# Reading an antibody interface with a DUF304 protein

The starting design is an antibody Fv that lays its long third heavy-chain loop, CDR-H3, across a DUF304 domain-containing protein from Georgenia. All structures and binding effects here come from a structure prediction model, so they are presumably sensible estimates, but none is a measurement.

Target: MPAWADPRQITDPADRTHIFRSPIRTATFGPSELRSVIVDDGSGPRLHLEAKTIDGLDVQQAAALLEALAVQVSQLREATAQP

Starting design: VH: EVQLVESGGGLVQPGGSLRLSCAASGFDFSKVSMNWVRQAPGKGLEWVGEIRSPRRGSTTHYAESVKGRFTISRDDSKNSLYLQMNSLKTEDTAVYYCARGLSYDYYGLFEEKDEYPWGQGTTVTVSS VL: DIVMTQTPLSLSVTPGQPASISCKSSQSLQDPDGINFLNWVLQKPGQSPQRLIYEASRRDSGVPDRFSGSGSGTDFTLKISRVEAEDVGVYYCMQYLKLTTFGQGTKLEIK

Structure prediction before any mutation:
């Protein structure tokens, strides 16, 4: 089990030997949010992410989203470095 | 909201056939396994079988008591689960429930709320 | 198949008193990562079953905290710290490590 993965994130026990998934990471910006997860299904770790904006983002919120994304990419780099 | 609605129950003679349906809504049906569970009058719950998601090949597994007689299928374009029951016996008399099973959406980020309903059930009576 | 055995099969409890239901499996329900594949399900009179506890000890949303699950491996317990009238019904344990199987059920009544 890779250090970045959490077995509770894989609901089918038959999949836990070959699919690895991080906890969902959430960053919030007022009512808006960015969520991400790292999954390795046999091709190496990959980042999946999605933003849900409510009433748009002001400049401060958009800048904070950019910083949150940078953190999530850094998490992916670490996951990729630790096969 | 998550809903599961069974239909197709009725009275049938031993040796007969019947097809049950389960209509699903409020979630991505194609991403989950589905189960049939039955309850004979005055008895406990008995698992009948499962069908896995299309990503897992829609493979099926059955309780020994129904293997060879019952067939589970799914139509993901209609969000529907089916149970074909052949060679029915009096001991198959029960309320039949459909229930959502395991999710195979490991990339999902906006999970539905914690609702894991069973359907209301549909009654099958096998009697002369 | 994994056999699930519940005790007691019937339980009559004075309101406000605790209740405890045991579930034993014929094989360990714990996977190599320490997760137990055991649910507790309640069927209230005239209603469809509903899940209360998953992974042996985790409450579903909306389930009162007077319900708690414990145990691991082959021995599991559901406890109700203070039984209320709305808690009547039949409680089932079930495993989903392999092909799903249910315990026999425990009928809880108010005396």
């Amino acid at each position: 089990m890779p250090a970045w993965a959490d077995p509770r994130q894989i609901t089918d026990p038959a999949d836990r030997t070959h699919i690895f998934r991080s906890p969902i990471r959430t960053a919030t910006f007022g009512p808006s949010e960015l969520r991400s997860v790292i999954v390795d299904d046999g091709s190496g770790p990959r980042l999946h992410l999605e933003a849900k904006t409510i009433d748009g983002l002001d400049v401060q919120q958009a800048a904070a989203l950019l910083e949150a994304l940078a953190v999530q990419v850094s998490q992916l780099r670490e996951a990729t470095a630790q096969p | 909201e998550v809903q599961l609605v069974e239909s197709g129950g009725g009275l049938v003679q031993p040796g007969g056939s019947l097809r049950l349906s389960c209509a699903a809504s409020g979630f991505d049906f194609s991403k989950v396994s589905m189960n049939w569970v039955r309850q004979a009058p005055g008895k406990g719950l008995e698992w009948v079988g499962e069908i896995r998601s299309p990503r897992r090949g829609s493979t099926t597994h059955y309780a020994e008591s129904v293997k060879g007689r019952f067939t589970i299928s799914r139509d993901d374009s209609k969000n529907s689960l089916y149970l074909q029951m052949n060679s029915l016996k009096t001991e198959d008399t029960a309320v039949y429930y459909c229930a959502r099973g395991l999710s195979y959406d490991y990339y999902g980020l906006f999970e539905e709320k914690d609702e894991y309903p069973w359907g209301q059930g549909t009654t099958v009576t096998v009697s002369s | 198949d994994i056999v699930m055995t519940q005790t007691p099969l019937s339980l009559s409890v004075t309101p406000g008193q605790p209740a405890s239901i045991s579930c034993k499996s014929s094989q360990s329900l714990q996977d190599p990562d320490g997760i137990n594949f055991l649910n507790w399900v309640l069927q209230k009179p005239g209603q469809s079953p509903q899940r209360l506890i998953y992974e042996a000890s985790r409450r579903d949303s909306g389930v009162p905290d007077r319900f708690s699950g414990s145990g691991s491996g082959t021995d599991f317990t559901l406890k109700i710290s203070r039984v209320e009238a709305e808690d009547v019904g039949v409680y089932y344990c079930m495993q989903y490590l392999k092909l799903t199987t249910f315990g026999q059920g425990t009928k809880l009544e108010i005396k």

Binder residues are marked HC (heavy chain) or LC (light chain) and numbered sequentially along each chain, without an antibody numbering scheme. Unmarked residues belong to the target.

CDR-H3 runs from the target's Thr11 and Asp12 to its strands, where HC Leu109 nestles among Val37, His48, Leu49 and their neighbours. HC Arg56 pairs with the acidic Asp12 and Asp15, while LC Asp31 and LC Glu55 pair with Arg16 and Arg8, respectively. Each candidate is made from, and compared with, the best design so far, the incumbent.

## 1. HC Leu102Asn

HC Leu102 rests against Thr11 and Asp12. What happens when a polar asparagine of similar size replaces it?

The candidate is predicted to bind more tightly and becomes the incumbent. HC Asn102 makes a backbone hydrogen bond to Thr11. Nearby, HC Tyr104 bonds to the Gln9 backbone and HC Arg52 pairs with Asp15, although HC Arg56 releases Asp12. This polar patch probably suits an amide better than a hydrocarbon.

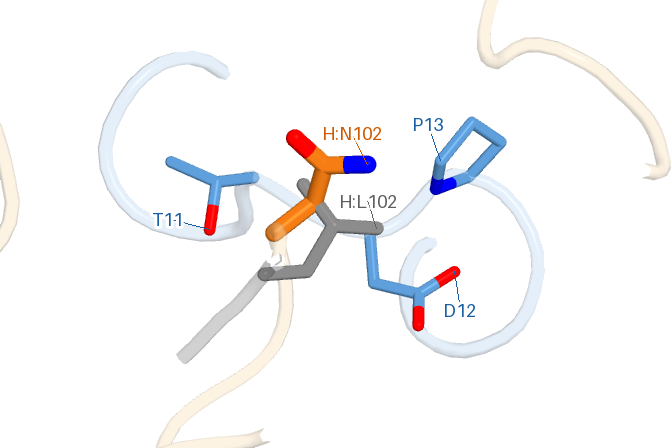
HC Leu102Asn, with the old side chain gray, the new one orange, and target Thr11, Asp12 and Pro13 blue. Only one of the repeated predictions is pictured each time, with dashes for its possible hydrogen bonds; the description keeps to bonds found in a majority of the models.

## 2. HC Tyr107Ala, LC Phe37Tyr, LC Arg58Lys

HC Tyr107 lies against Val39, Asp41 and His48, LC Phe37 covers Pro13 and Arg16, and LC Arg58 sits near the similarly charged Arg8. How does one truncation fare alongside two conservative swaps?

The modelled interaction gets much weaker, with no reliable placement of the antibody. Losing the tyrosine ring is a plausible cause, but the mutations cannot be separated.

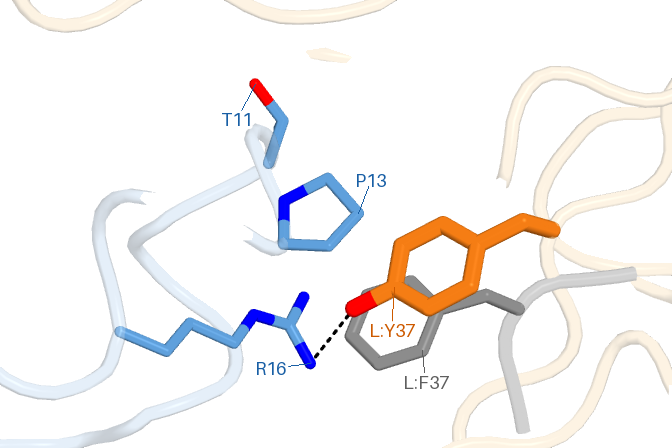
LC Phe37Tyr beside target Thr11, Pro13 and Arg16.

## 3. HC Lys31Tyr

HC Lys31, in CDR-H1, makes no lasting contact with the target. Does a tyrosine here matter?

It is predicted to weaken binding. The tyrosine finds no steady partner either, yet HC Arg52 and HC Tyr106 lose their bonds to Asp15, and the latter also leaves Ile10. The effect appears indirect, by a route the contacts do not reveal.

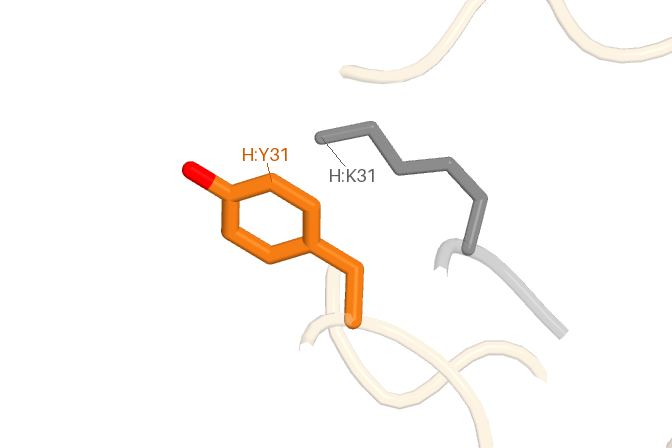
HC Lys31Tyr, with no target residue near enough to draw.

## 4. HC Arg52Lys, HC Tyr104Trp, LC Tyr96Lys

HC Arg52 bridges to Asp12 and Asp15. HC Tyr104 touches Thr11 and hydrogen-bonds to Arg21 and the Gln9 backbone, while LC Tyr96 grazes Thr11 and Pro13. What do two lysines and a larger ring bring?

Predicted binding is far weaker, and no dependable pose emerges. Tryptophan lacks tyrosine's hydroxyl and lysine offers fewer hydrogen bonds than arginine, so the polar network may suffer in several places.

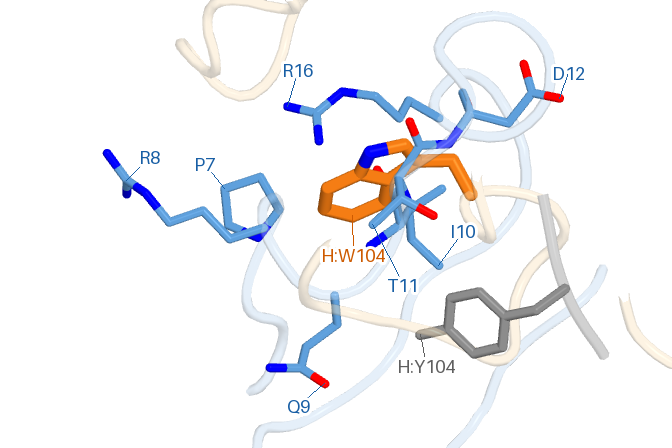
HC Tyr104Trp, overlaid on the earlier pose, near target Gln9, Thr11 and Asp12.

## 5. HC Asp28Thr, HC Lys31Tyr, HC Phe110His

Neither HC Asp28 nor HC Lys31 holds the target, and HC Phe110 only brushes Arg21, Ile24 and Arg35. What follows from changing all three?

The candidate is predicted to bind much more tightly, and all three mutations pass into the new incumbent. The replacements engage the target as little as their predecessors. Elsewhere, HC Glu111 gains a hydrogen bond to Gln9 and HC Arg56 settles against His18, while some other packing is lost.

These shifts do not clearly explain so large a gain. HC Lys31Tyr was unfavorable alone, so its companions either outweigh it or change its effect.

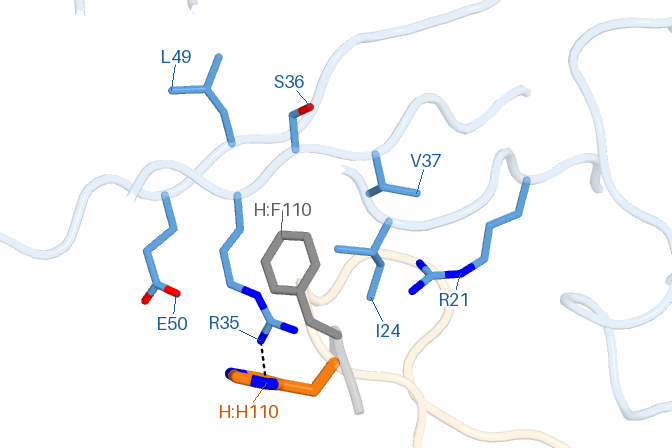
HC Phe110His near target Arg21, Ile24 and Arg35.

## 6. HC Ser103Arg

HC Ser103 skims Thr11, Asp12 and Asp15. How does an arginine fare beside these two acids?

The modelled interaction becomes much weaker. The arginine makes a backbone hydrogen bond to Thr11 but no salt bridge, and the bonds from HC Asn102 to Thr11 and HC Tyr104 to Gln9 disappear. Its bulk probably displaces its neighbours. Opposite charges still need suitable geometry to pair.

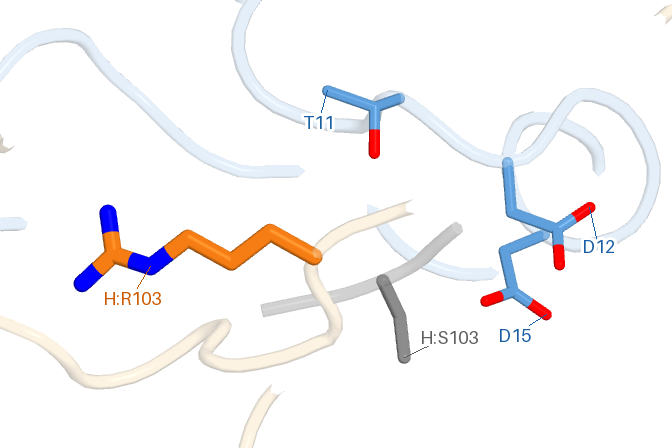
HC Ser103Arg beside target Thr11, Asp12 and Asp15.

## 7. HC Arg52Ile, HC Asn102Ser, HC Glu111Leu

HC Arg52 now just reaches Ala14, HC Asn102 engages Thr11 and Asp12, and HC Glu111 bonds to Gln9. What if both charged residues turn hydrophobic and the asparagine shrinks?

Together these mutations are predicted to weaken binding greatly, leaving the pose uncertain. Leucine cannot reproduce glutamate's side-chain hydrogen bonding, which may be part of the cost.

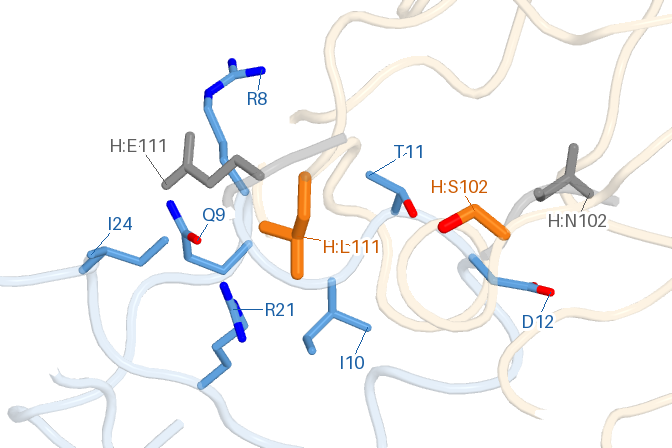
HC Glu111Leu and HC Asn102Ser, overlaid on the earlier pose, near target Gln9, Thr11 and Asp12.

## 8. HC Arg55Tyr, HC Arg56Tyr, HC Glu111Phe

In CDR-H2, HC Arg55 pairs with Asp41, and HC Arg56 pairs with Asp15 while touching His18. What happens when both become aromatic, along with Gln9's partner HC Glu111?

The candidate is predicted to bind far more weakly. It adopts a different pose, with HC Tyr55 at Thr17 and Ile19, HC Tyr56 at Arg21, and HC Phe111 on the strand patch that HC Leu109 occupies in the incumbent. The new packing apparently cannot repay the lost polar contacts.

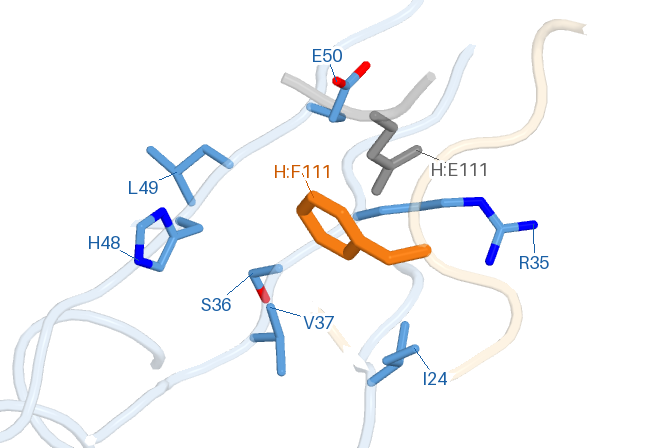
HC Glu111Phe near target Ile24, Val37 and Leu49, with the old binder overlaid on the candidate's pose.

## 9. HC Tyr107Asp, HC Gly108Leu, LC Phe37Met

HC Tyr107 hydrogen-bonds to Asp41, HC Gly108 makes a backbone bond to Arg21, and LC Phe37 covers Pro13 and Arg16. How will an acid and two aliphatic side chains sit here?

Computed binding weakens sharply, and the complex has no trustworthy arrangement. Aspartate may repel Asp41, and leucine may crowd a spot suited to glycine, though neither is tested alone.

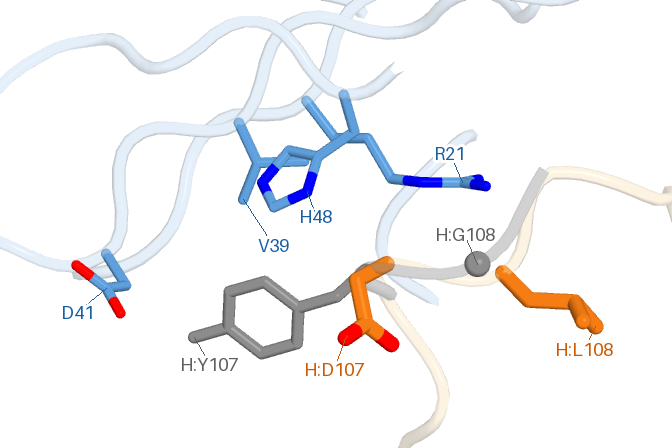
HC Tyr107Asp and HC Gly108Leu with target Arg21, Val39, Asp41 and His48.

## 10. LC Phe37Val

The LC Phe37 ring, in CDR-L1, spans Pro13 and Arg16. What does a smaller hydrophobic residue do?

Valine is predicted to weaken binding substantially. It keeps Pro13 but loses Arg16, and although LC Glu55 picks up a salt bridge to that arginine, HC Glu111 loses its bond to Gln9. The ring probably supplies reach and a flat face that valine lacks.

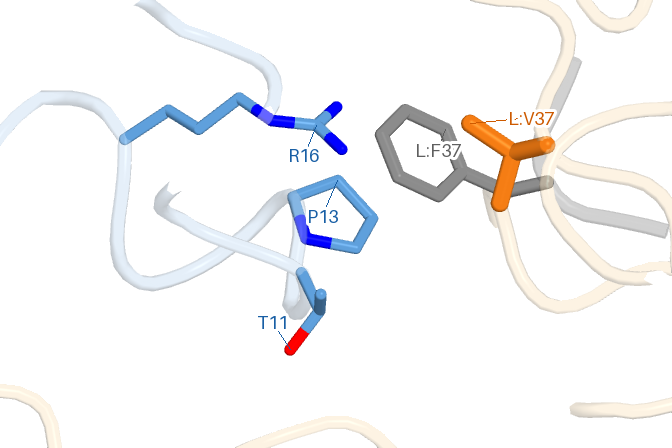
LC Phe37Val beside target Thr11, Pro13 and Arg16.

## 11. HC Tyr107Glu, HC Leu109Phe, LC Leu97Phe

HC Tyr107 bonds to Asp41, HC Leu109 lies on the strands with a backbone bond to Arg35, and LC Leu97 grazes Pro13. What comes of a glutamate and two phenylalanines?

The modelled interaction gets weaker. HC Glu107 still touches Val39 and His48 but brings negative charge near Asp41. HC Phe109 reaches Ile24 while losing His48 and the Arg35 bond, and LC Phe97 remains peripheral. Repulsion and altered fit may both contribute.

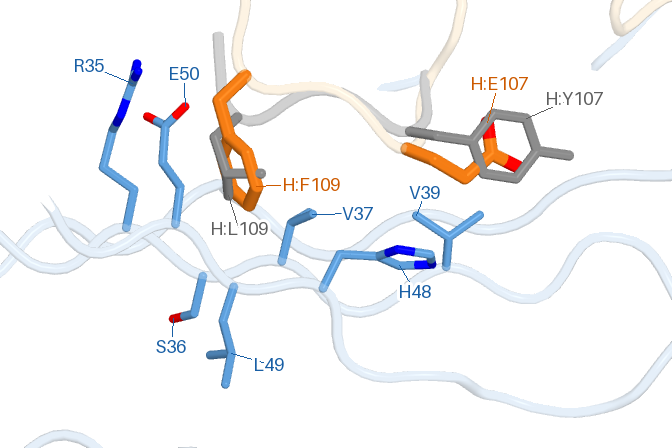
HC Leu109Phe and HC Tyr107Glu against target Arg35, Val37, Val39 and His48.

## 12. HC Tyr106Phe

HC Tyr106 nestles against Ile10, Asp15 and Ile19, hydrogen-bonding to Asp15 and the Asp12 backbone. What is the effect of removing its hydroxyl?

The candidate is predicted to bind much more weakly. Phenylalanine retains much of the packing and a backbone bond to Arg21, but the bonds to both aspartates vanish. HC Tyr104 also loses its bonds to Gln9 and Arg21, suggesting that the hydroxyl helps organize this stretch of loop.

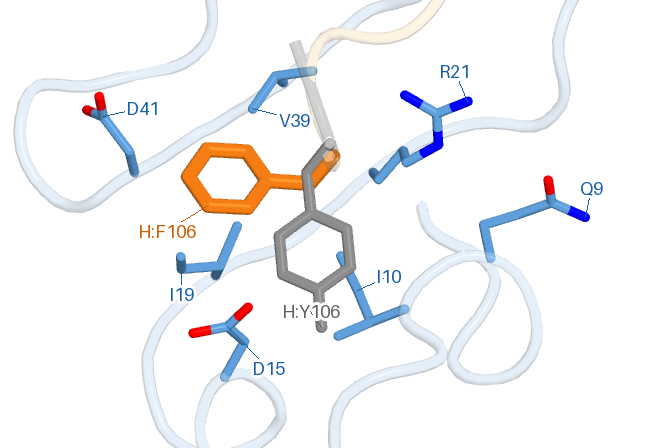
HC Tyr106Phe among target Ile10, Asp15, Ile19 and Arg21.

## 13. HC Tyr31Lys, HC Leu109Ile, HC His110Asn

HC Tyr31 has no steady partner, HC Leu109 covers the strands, and HC His110 brushes Arg21, Ile24 and Arg35. How does restoring the lysine combine with two modest swaps?

Predicted binding falls steeply. Yet isoleucine preserves the strand contacts, asparagine still skims Ile24, and HC Glu111 trades its Gln9 bond for a salt bridge to Arg35. That trade may matter, but the contacts leave the size of the loss unexplained.

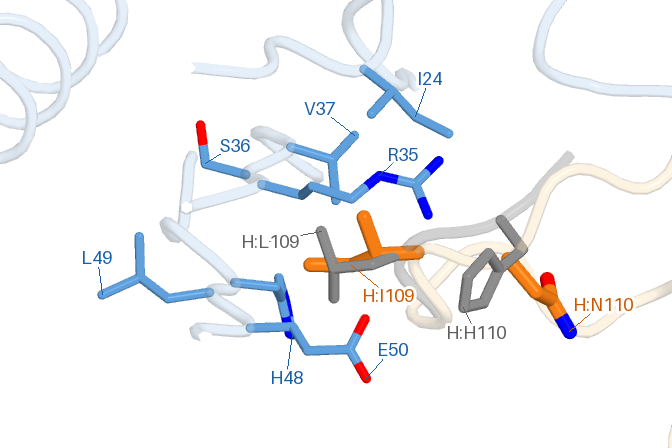
HC Leu109Ile and HC His110Asn near target Ile24, Arg35 and Val37.

## 14. HC Arg55Tyr, HC Arg56Lys, HC Glu111Phe

The original residues engage Asp41, Asp15 and Gln9, respectively. What if candidate 8 is repeated with a positive charge kept at HC position 56?

The combination is again predicted to weaken binding greatly. HC Lys56 bridges to Asp12 and Asp15, but HC Tyr55 merely grazes Ile19, HC Phe111 finds no stable contact, and HC Asn102 loses its hold. One preserved charge seems unable to offset those losses.

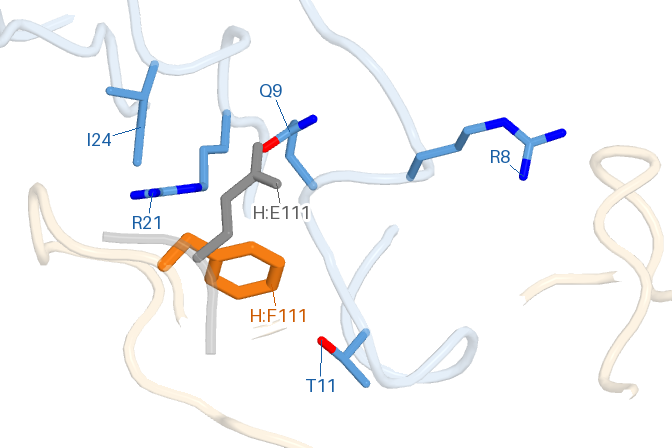
HC Glu111Phe near target Arg8, Gln9 and Arg21.

## 15. HC Arg52Lys, HC Arg56Lys, LC Leu97Lys

HC Arg52 lightly touches Ala14, HC Arg56 holds Asp15 and His18, and LC Leu97 skirts Pro13. How do three lysines compare?

The modelled interaction is far weaker. Both HC lysines pair with Asp12, HC Lys56 also keeps Asp15, and LC Lys97 stays marginal. However, HC Asn102 and HC Tyr106 lose contacts with Asp12, and HC Tyr104 loses its Arg21 bond. The added salt bridges may come at the expense of CDR-H3's fit.

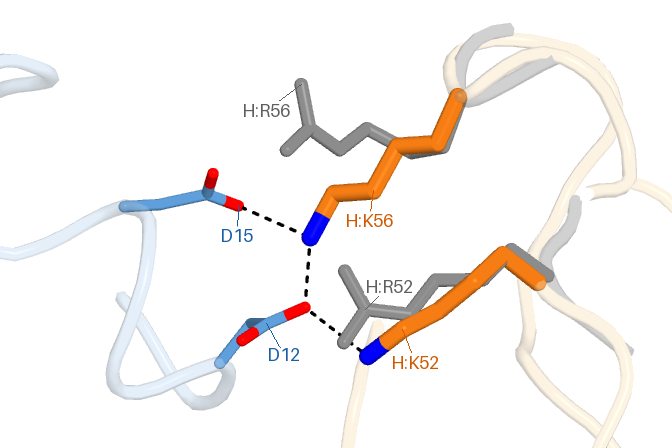
HC Arg56Lys and HC Arg52Lys beside target Asp12 and Asp15, with the old binder overlaid on the candidate's pose.

## 16. HC His110Pro

HC His110 makes only glancing contact with Arg21, Ile24 and Arg35. What does a rigid proline do here?

It is predicted to weaken binding severely, and the antibody cannot be placed with confidence. Proline restricts the backbone and removes its amide hydrogen, so it may distort the loop between HC Leu109 and HC Glu111.

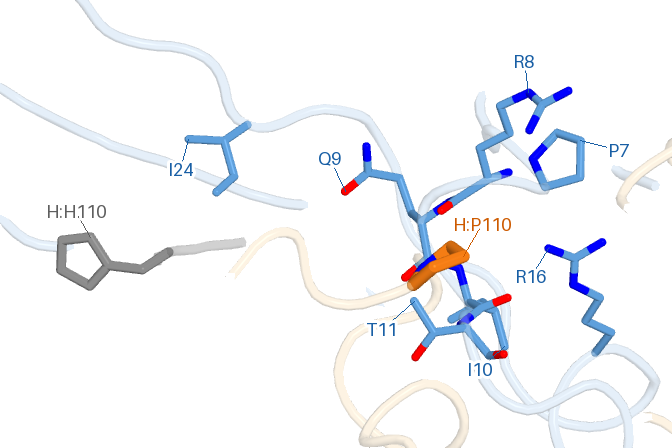
HC His110Pro, overlaid on the earlier pose, near target Gln9, Thr11 and Ile24.

## What this target wants

The best design is candidate 5, which carries HC Asp28Thr, HC Lys31Tyr, HC Leu102Asn and HC Phe110His. Its interface is confidently modelled, and it is predicted to bind much more tightly than the start.

Final design: VH: EVQLVESGGGLVQPGGSLRLSCAASGFTFSYVSMNWVRQAPGKGLEWVGEIRSPRRGSTTHYAESVKGRFTISRDDSKNSLYLQMNSLKTEDTAVYYCARGNSYDYYGLHEEKDEYPWGQGTTVTVSS VL: DIVMTQTPLSLSVTPGQPASISCKSSQSLQDPDGINFLNWVLQKPGQSPQRLIYEASRRDSGVPDRFSGSGSGTDFTLKISRVEAEDVGVYYCMQYLKLTTFGQGTKLEIK

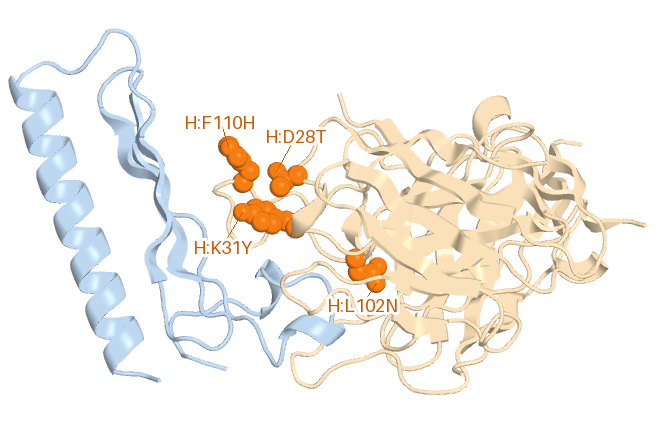
The final complex, with the target pale blue, the binder pale orange and side chains that differ from the start as orange spheres.

The predictions favor a closely fitted polar network around Thr11, Asp12 and Asp15. Single mutations support asparagine over leucine at HC 102, serine over arginine at HC 103, and the hydroxyl of HC Tyr106. They also favor LC Phe37 over valine against Pro13 and Arg16.

With less certainty, since these positions changed only in groups, they favor HC Tyr104 between Gln9 and Arg21, HC Tyr107 beside Asp41, a compact HC Gly108, and HC Leu109 on the strands. The same caution applies to HC Arg55 and HC Arg56 facing the acids, and to HC Glu111 at Gln9.

The predictions discourage proline at HC 110 and, more tentatively, acids at HC 107 or hydrophobic replacements for the charged contacts. A new salt bridge appears to be a poor exchange when CDR-H3 gives up hydrogen bonds along the way.